# Antibody variants against a STAS/SEC14 domain-containing protein

The target is a STAS/SEC14 domain-containing protein from Hymenobacteraceae.

Target sequence (residues cited without a prefix): MNNKWEVCSAHSNISLEYVSEQDWFYVKWSGHIHPDDVVAAATKFLELQQEKRCPKLLNDKSEVTGEWEEANDWLEYEWMPQVEKLGLQYLALVLSRDMHDLSTAQNLQRRVSNLCQVGLFNDVPSAQEWLSSFAVPKQR

Starting antibody Fv (heavy chain H: and light chain L:, each numbered sequentially): VH: QVQLVQSGAEVKKPGSSVKVSCKASGYTFTDDSMHWVRQAPGQGLEWIGVIFPLSGVTAYNQKFKGRATITADKSTSTAYMELSSLRSEDTAVYYCARLPKGSPHPKGILDVWGQGTLVTVSS VL: QIQLTQSPSSLSASVGDRVTITCSASSSVRRIYWYQQKPGKAPKAWIYKDSNLESGVPSRFSGSGSGTDYTLTISSLQPEDFATYYCQQRQGAVLTFGGGTKVEIK

Co-folded model of the target and the binder:
């Protein structure tokens, strides 16, 4: 059974893992990311979500550089309506050390809060604790 | 060229159903969402709903929820809109229109429209 | 749910006139889109993301606004600009159109 997938570009690697014990996806970013990398990874998640219908997503950008604000329109309009209907309810964003990442993540949070609860975190353990606080039955 | 070709005009009786087709060509059908919009004679544009062909996800104008059903056949690159329990007020031209993904910088506008399908509901 | 009110609903103007069409939202919206429709034809994409002209749209057209109040302006009306103009907004997957503004040339 495959629970791990990768999306690679010239400058970045994005791993996606379904964590069955917690019933969430863990997405970890490496390298230098661009808006197109965000769209590629989010598209891969959307493909997997069609079967997994996972309620929780942990998005870990703690170790990367790069700006991704230009992807927020696509995430709001094309991605979120689909993944929410496919069962996504909680999105934990672990921020990068890039000084603009907080404002970009807050912008996304405001755009999509009517469909999905979005939490912003400085580290993975805090995001994991937040996601674990929700007892959400998987919707099939 | 990107093209949306709709099925021909229909005349229907009240209480019946109509199913309009929209065949897409010139682009990857599953990349973009497909919207349905109608226009009664002399009236404005009214959004019916959308399908995202990749996922099969739909959303509807609340006015039509329960009567409208939007589907897509990925193998034929064709979207369908079915409207049931027809009334004379449903007489309109029905359009399909594509909303391109345009990632990461989507324009966000319905850029290509079908030619329209006149549905006339009369007794 | 957001409603879009266009004004005026119709207008008549002379070739060369400056024409302004307004689109007012019942609450703040992020983006407004504009379509041109001529009689008997499908609508055409005209202005996207408030102010960006689609390919082939003459430079006499402009869009502006933010929040709840948006405008489409034609700086010098031409005979080919006879049409109905619709504004549209999007929230997630849901679209809403304004009622339209019919522009007639005297």
């Amino acid at each position: 059974m495959n629970n791990k997938w990768e999306v690679c570009s010239a400058h970045s690697n994005i791993s996606l893992e379904y964590v069955s014990e917690q019933d969430w996806f863990y997405v970890k970013w490496s390298g230098h990311i661009h808006p197109d990398d965000v769209v590629a990874a989010a598209t891969k998640f959307l493909e997997l979500q069609q079967e997994k219908r996972c309620p929780k997503l942990l998005n870990d950008k703690s170790e990367v550089t790069g700006e991704w604000e230009e992807a927020n329109d696509w995430l709001e309009y094309e991605w979120m309506p689909q993944v929410e209907k496919l069962g996504l309810q909680y999105l934990a964003l672990v921020l990068s050390r890039d000084m603009h990442d907080l404002s970009t993540a807050q912008n996304l949070q405001r755009r999509v809060s009517n469909l999905c609860q979005v939490g912003l975190f400085n580290d993975v353990p805090s995001a994991q604790e937040w996601l674990s606080s929700f007892a959400v039955p998987k919707q099939r | 060229q990107v093209q949306l070709v709709q099925s021909g005009a229909e005349v229907k009786k009240p209480g019946s159903s109509v199913k309009v087709s929209c065949k897409a060509s010139g682009y990857t059908f599953t990349d973009d969402s497909m919207h349905w919009v109608r226009q009664a004679p002399g009236q404005g544009l009214e959004w019916i709903g959308v399908i995202f062909p990749l996922s099969g996800v739909t959303a509807y104008n609340q006015k039509f929820k329960g009567r409208a059903t939007i589907t897509a056949d990925k193998s034929t690159s064709t979207a369908y809109m079915e409207l049931s329990s027809l009334r004379s007020e449903d007489t309109a031209v029905y359009y399909c229109a594509r909303l391109p993904k345009g990632s990461p910088h989507p324009k966000g506008i319905l850029d290509v429209w079908g030619q329209g399908t006149l549905v006339t509901v009369s007794s | 749910q957001i409603q879009l009110t266009q004004s005026p609903s119709s207008l008549s103007a002379s070739v060369g006139d400056r024409v302004t069409i307004t689109c007012s939202a019942s609450s703040s919206v992020r983006r407004i889109y504009w379509y041109q429709q001529k009689p008997g034809k499908a609508p055409k994409a005209w202005i996207y993301k408030d102010s960006n002209l689609e390919s082939g749209v003459p430079s006499r057209f402009s869009g502006s606004g933010s929040g709840t109040d948006y405008t489409l302006t034609i700086s010098s009306l031409q005979p080919e600009d006879f049409a109905t103009y619709y504004c549209q907004q999007r929230q997630g997957a849901v679209l809403t159109f304004g009622g339209g503004t019919k522009v007639e040339i005297k």

Nothing here is measured experimentally; all structures and binding effects are computational predictions.

## Design 1: H:S55L

Does H:S55L, in CDR-H2, improve recognition of the target over the starting antibody, our first template?

Result: No, predicted recognition worsens.

H:Ser55 hydrogen-bonds to the target's Gln82. Leucine gives up that bond, instead resting against Leu46 and Gln50 and bonding to Gln50 through its backbone. CDR-H3 also loses contact with Asp36, Val39 and Trp74. The new contacts apparently do not repay these losses, and serine stays.

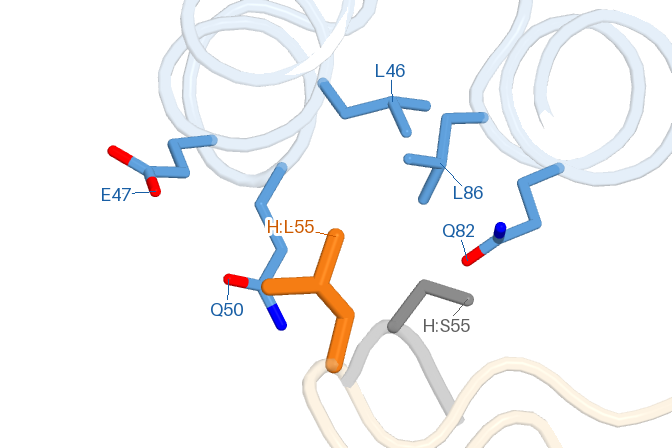
H:S55L, with the old side chain gray, the new one orange, and target residues Leu46, Gln50 and Gln82 blue. Dashes in these pictures mark polar contacts in a single prediction; some don't hold up in repeat predictions, and the text doesn't count them.

## Design 2: H:S55T

Does H:S55T make this a better or a worse binder?

Result: A better binder, by prediction.

Threonine keeps a hydroxyl and the bond to Gln82, while gaining contact with Leu46, Gln50 and Leu86. Unlike leucine, it adds nonpolar surface without sacrificing the polar partner, which probably explains the difference. This becomes the template.

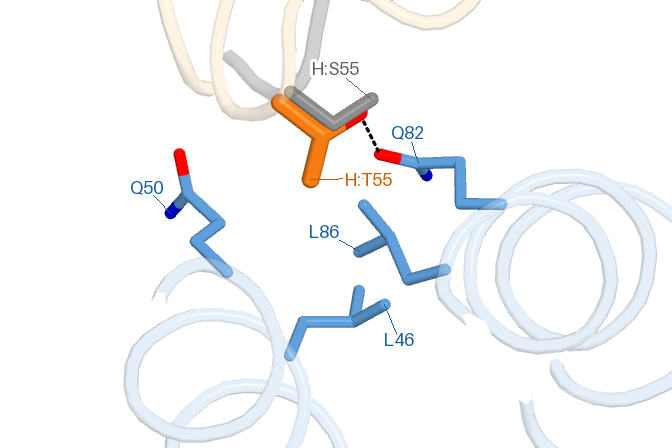
H:S55T beside target residues Leu46, Gln50, Gln82 and Leu86.

## Design 3: H:S33W

Is H:S33W, in CDR-H1, tolerated without loss of affinity?

Result: No, predicted affinity falls.

H:Ser33 only grazes Glu78. Tryptophan hydrogen-bonds to it and leans on Gln82, and CDR-H3 gains contacts with Trp74 and Glu78. However, H:Leu54 parts from Leu46, H:Thr55 from Leu86 and H:Pro104 from Asp36. The bulky ring may unsettle the surrounding fit, and the template stands.

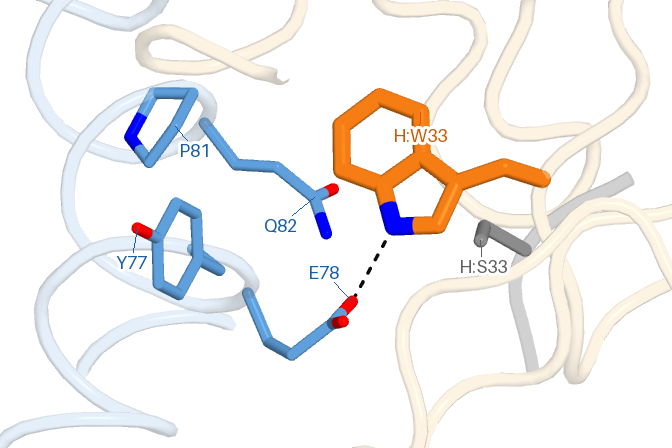
H:S33W beside target residues Tyr77, Glu78, Pro81 and Gln82.

## Design 4: H:S33Y/L:G92D

As we decide what to keep, should we expect H:S33Y/L:G92D to bind worse than the template?

Result: Yes, it is predicted to bind far worse.

In the template, H:Ser33 lies at the edge of Glu78, and L:Gly92 in CDR-L3 brushes Tyr77 and Pro81. The variant cannot be placed reliably, so contacts offer no explanation. Another large ring at H:33 could crowd the interface, or aspartate could be repelled by this acidic surface, but neither mutation is tested alone. Both are dropped.

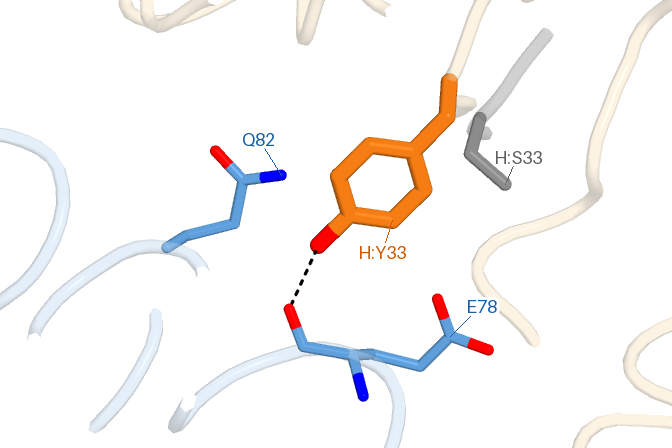
H:S33Y with target residues Glu78 and Gln82.

## Design 5: H:K101G

Does H:K101G, in CDR-H3, confer improved recognition?

Result: Yes, modelled recognition improves.

H:Lys101 lies against Trp74. Glycine replaces that contact with a backbone hydrogen bond to the same residue, and nearby H:Pro104 gains contact with Val39 and Ala71. Glycine's backbone freedom may help this version of the loop settle onto the target. The mutation joins the template.

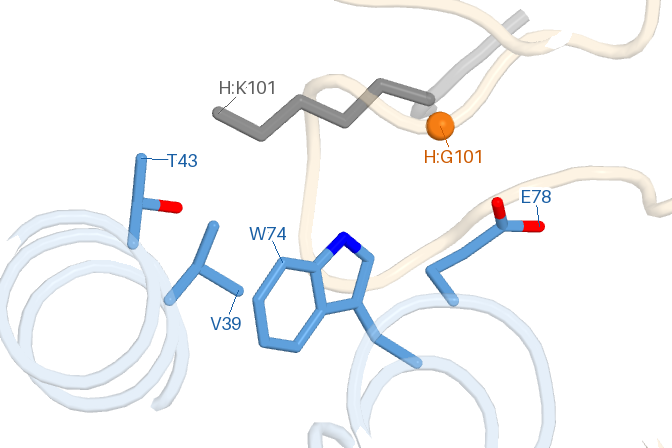
H:K101G near target residues Val39, Thr43, Trp74 and Glu78.

## Design 6: H:F52V

Would you judge the CDR-H2 variant H:F52V a better or a worse binder?

Result: A far worse binder, in the prediction.

The ring of H:Phe52 covers Pro81 and Gln82. With valine, no trustworthy complex emerges. A short, branched side chain plausibly cannot span the same stretch of helix, so phenylalanine stays.

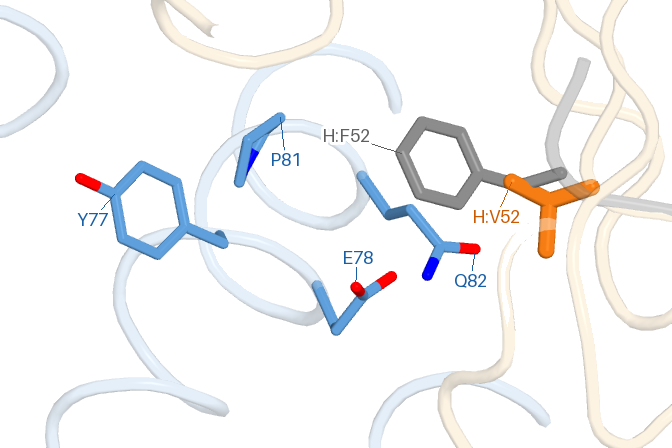
H:F52V with target residues Tyr77, Glu78, Pro81 and Gln82.

## Design 7: H:H105R

Can CDR-H3 accept H:H105R without losing affinity?

Result: Yes, computed affinity is essentially unchanged.

H:His105 hydrogen-bonds to Glu70, whereas arginine forms a salt bridge with it; both also rest against it. The cost of desolvating and ordering a long, charged side chain may cancel the added attraction. The template keeps histidine.

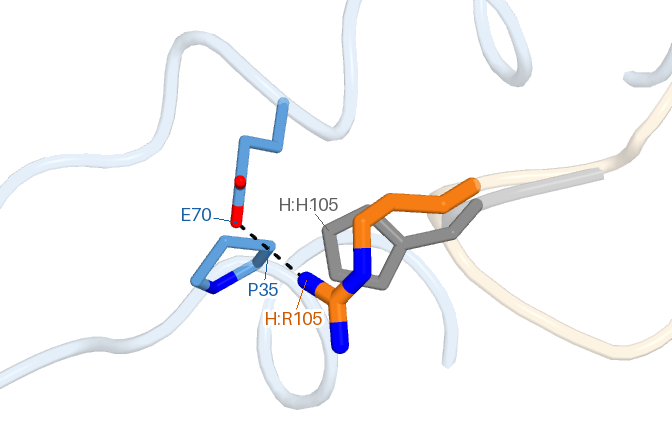
H:H105R beside target residues Pro35 and Glu70.

## Design 8: H:G101W

Should the H:G101W variant bind worse than the template?

Result: Yes, it is expected to bind worse.

Tryptophan retains glycine's backbone bond to Trp74 and adds packing against Leu46, Trp74 and Glu78. These contacts do not explain the decline, though fitting so large a ring might strain the loop. Glycine stays.

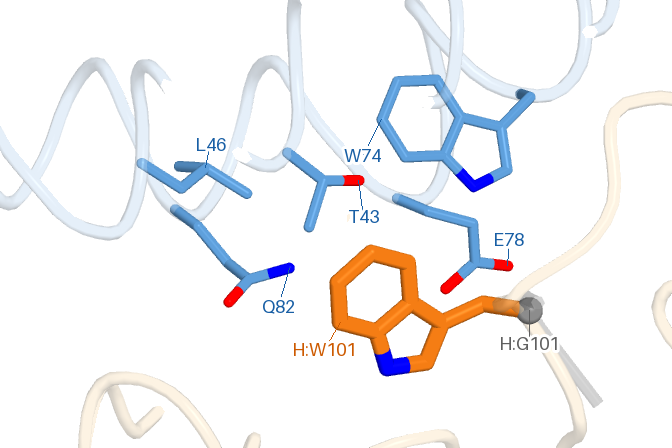
H:G101W among target residues Leu46, Trp74 and Glu78.

## Design 9: L:R30L

Does L:R30L, in CDR-L1, help the antibody recognize its target?

Result: No, recognition is predicted to worsen.

L:Arg30 forms a salt bridge with Glu76 but sits close to the target's positively charged Arg111. Leucine removes both attraction and repulsion, and only skims Asp73, Tyr77 and Arg111. CDR-H3 also loses packing against Ala71 and Trp74. The salt bridge seems worth its awkward neighbor, and arginine is retained.

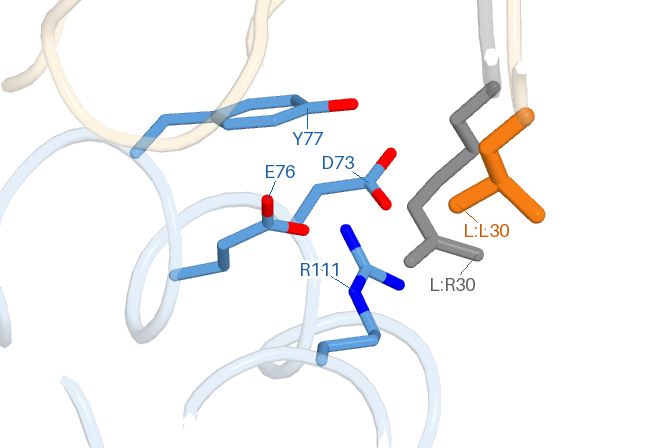
L:R30L near target residues Asp73, Glu76, Tyr77 and Arg111.

## Design 10: H:V57W/H:P104F

What do you make of H:V57W/H:P104F: a better binder or a worse one?

Result: A much worse binder, as computed.

H:Val57 in CDR-H2 nestles against Gln82, Lys85 and Leu86, while H:Pro104 in CDR-H3 meets Pro35, Asp36, Val39 and Ala71. The variant's placement is too uncertain to read contacts from. Either aromatic ring could overfill its site, and losing proline could loosen the loop, but we cannot separate these possibilities. Neither mutation is kept.

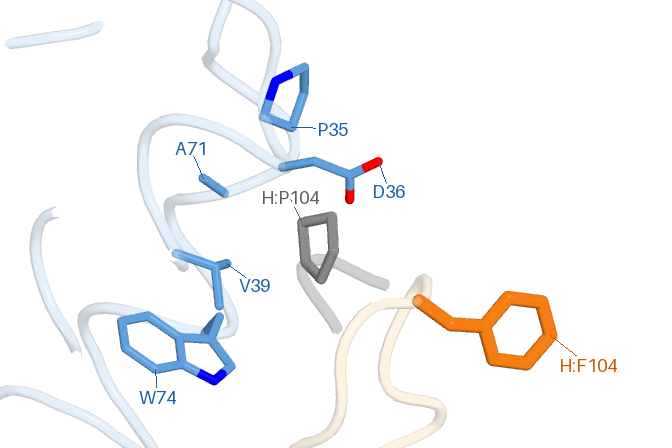
H:P104F laid onto the template's pose, with target residues Pro35, Asp36, Val39 and Ala71.

## Design 11: L:R31L/L:R90G

Is L:R31L/L:R90G tolerated with affinity intact?

Result: No, predicted affinity drops sharply.

L:Arg31 in CDR-L1 forms a salt bridge with Asp73. L:Arg90 in CDR-L3 forms another with Glu78, lies along Tyr77 and hydrogen-bonds to its backbone. Afterward, leucine contacts Tyr77 and glycine hardly reaches it. Losing these polar links is a likely cause, though each mutation's share is unknown. The template is unchanged.

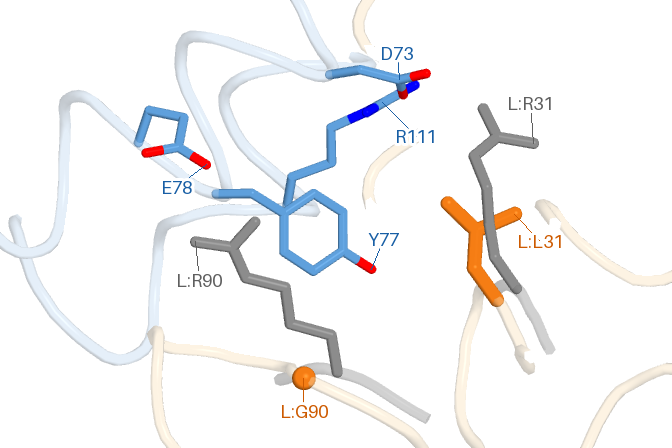
L:R31L/L:R90G with target residues Asp73, Tyr77, Glu78 and Arg111.

## Design 12: H:P106Y/L:R31Y

In choosing what to carry forward, should we expect H:P106Y/L:R31Y to bind worse than the template?

Result: No, it is predicted to bind better.

H:Pro106 in CDR-H3 touches Trp74; tyrosine spreads across Asp73, Trp74, Tyr77 and Glu78, hydrogen-bonding to the last. L:Tyr31 trades arginine's salt bridge to Asp73 for a hydrogen bond, rests on Asp73 and Tyr77, and removes a positive charge near Arg111.

Tyrosine's ring and hydroxyl seem well matched to a helix bearing both aromatic and acidic residues. The credit belongs to the pair, and both enter the template.

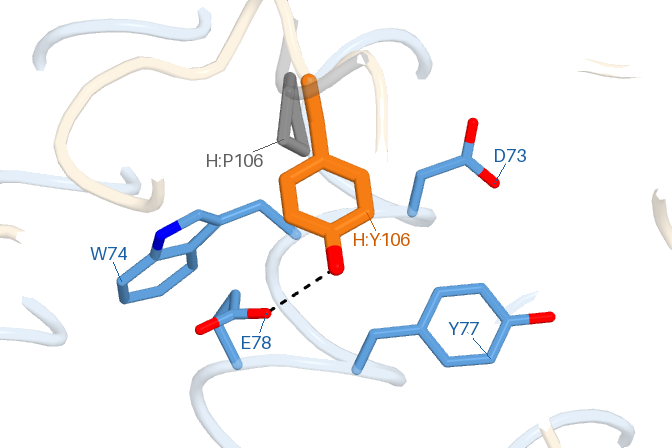
H:P106Y beside target residues Asp73, Trp74, Tyr77 and Glu78.

## Design 13: L:G92R

Does L:G92R, in CDR-L3, improve recognition?

Result: No; predicted recognition stays about the same.

L:Gly92 makes only glancing contact with Tyr77 and Pro81. Arginine reaches Leu115, while H:Phe52 loses contact with Pro81. Gain and loss may offset each other, and glycine remains.

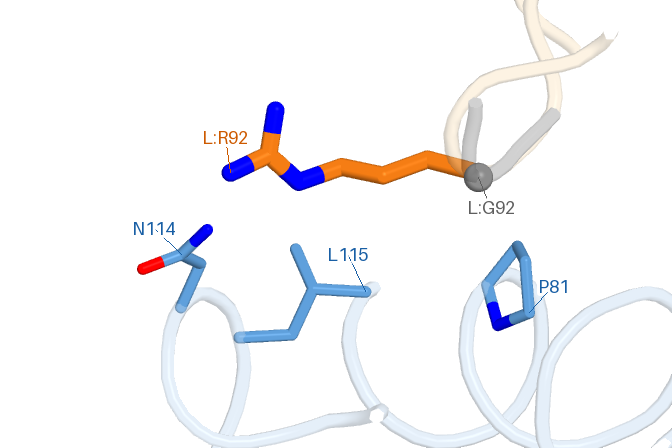
L:G92R near target residues Pro81, Asn114 and Leu115.

## Design 14: H:G101K

Does restoring lysine with H:G101K give a better or a worse binder?

Result: Neither; predicted binding is comparable.

Lysine gives up the backbone bond to Trp74 but lies against Val39 and Trp74 and hydrogen-bonds to Thr43, while H:Pro104 loses Val39. Glycine's earlier advantage thus appears to depend on context, perhaps because the same loop now carries H:Tyr106. The template keeps glycine.

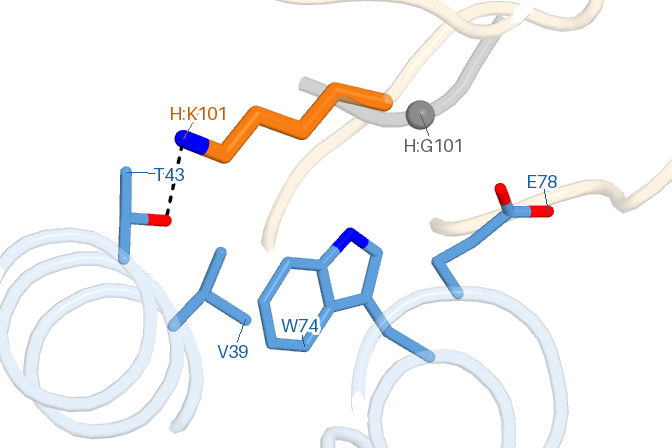
H:G101K near target residues Val39, Thr43, Trp74 and Glu78.

## What the target asks of a binder

Design 12, carrying H:S55T/H:K101G/H:P106Y/L:R31Y, is the best overall. Its interface is modelled with confidence, and it is predicted to bind far better than the start.

Final sequence: VH: QVQLVQSGAEVKKPGSSVKVSCKASGYTFTDDSMHWVRQAPGQGLEWIGVIFPLTGVTAYNQKFKGRATITADKSTSTAYMELSSLRSEDTAVYYCARLPGGSPHYKGILDVWGQGTLVTVSS VL: QIQLTQSPSSLSASVGDRVTITCSASSSVRYIYWYQQKPGKAPKAWIYKDSNLESGVPSRFSGSGSGTDYTLTISSLQPEDFATYYCQQRQGAVLTFGGGTKVEIK

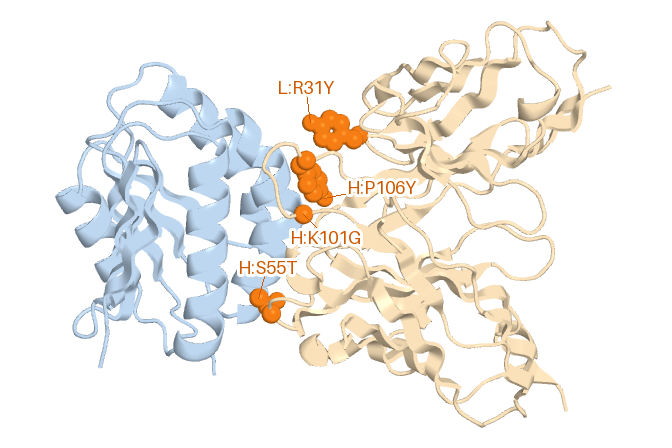
The final complex, with the target pale blue, the binder pale orange and side chains that differ from the start as orange spheres.

Along the target's acidic and aromatic stretch from Glu70 to Glu78, the predictions favor positive charges and tyrosines. L:Arg30, L:Lys49 and L:Arg90 pair with Glu76, Asp73 and Glu78, respectively. H:Tyr106 and L:Tyr31, tested together, combine packing with hydrogen bonds. Either histidine or arginine at H:105 serves Glu70.

Around Gln82, they favor an aromatic ring at H:52 and a threonine at H:55 that both packs and hydrogen-bonds. Compact H:Val57 and H:Pro104 supply further nonpolar contact, and H:101 accepts glycine or, in the final setting, lysine.

They disfavor tryptophan at H:33 or H:101, valine at H:52, leucine at H:55 or L:30, enlarging H:57 and H:104 together, and removing salt bridges without a polar replacement. Extra contact alone does not ensure better predicted binding.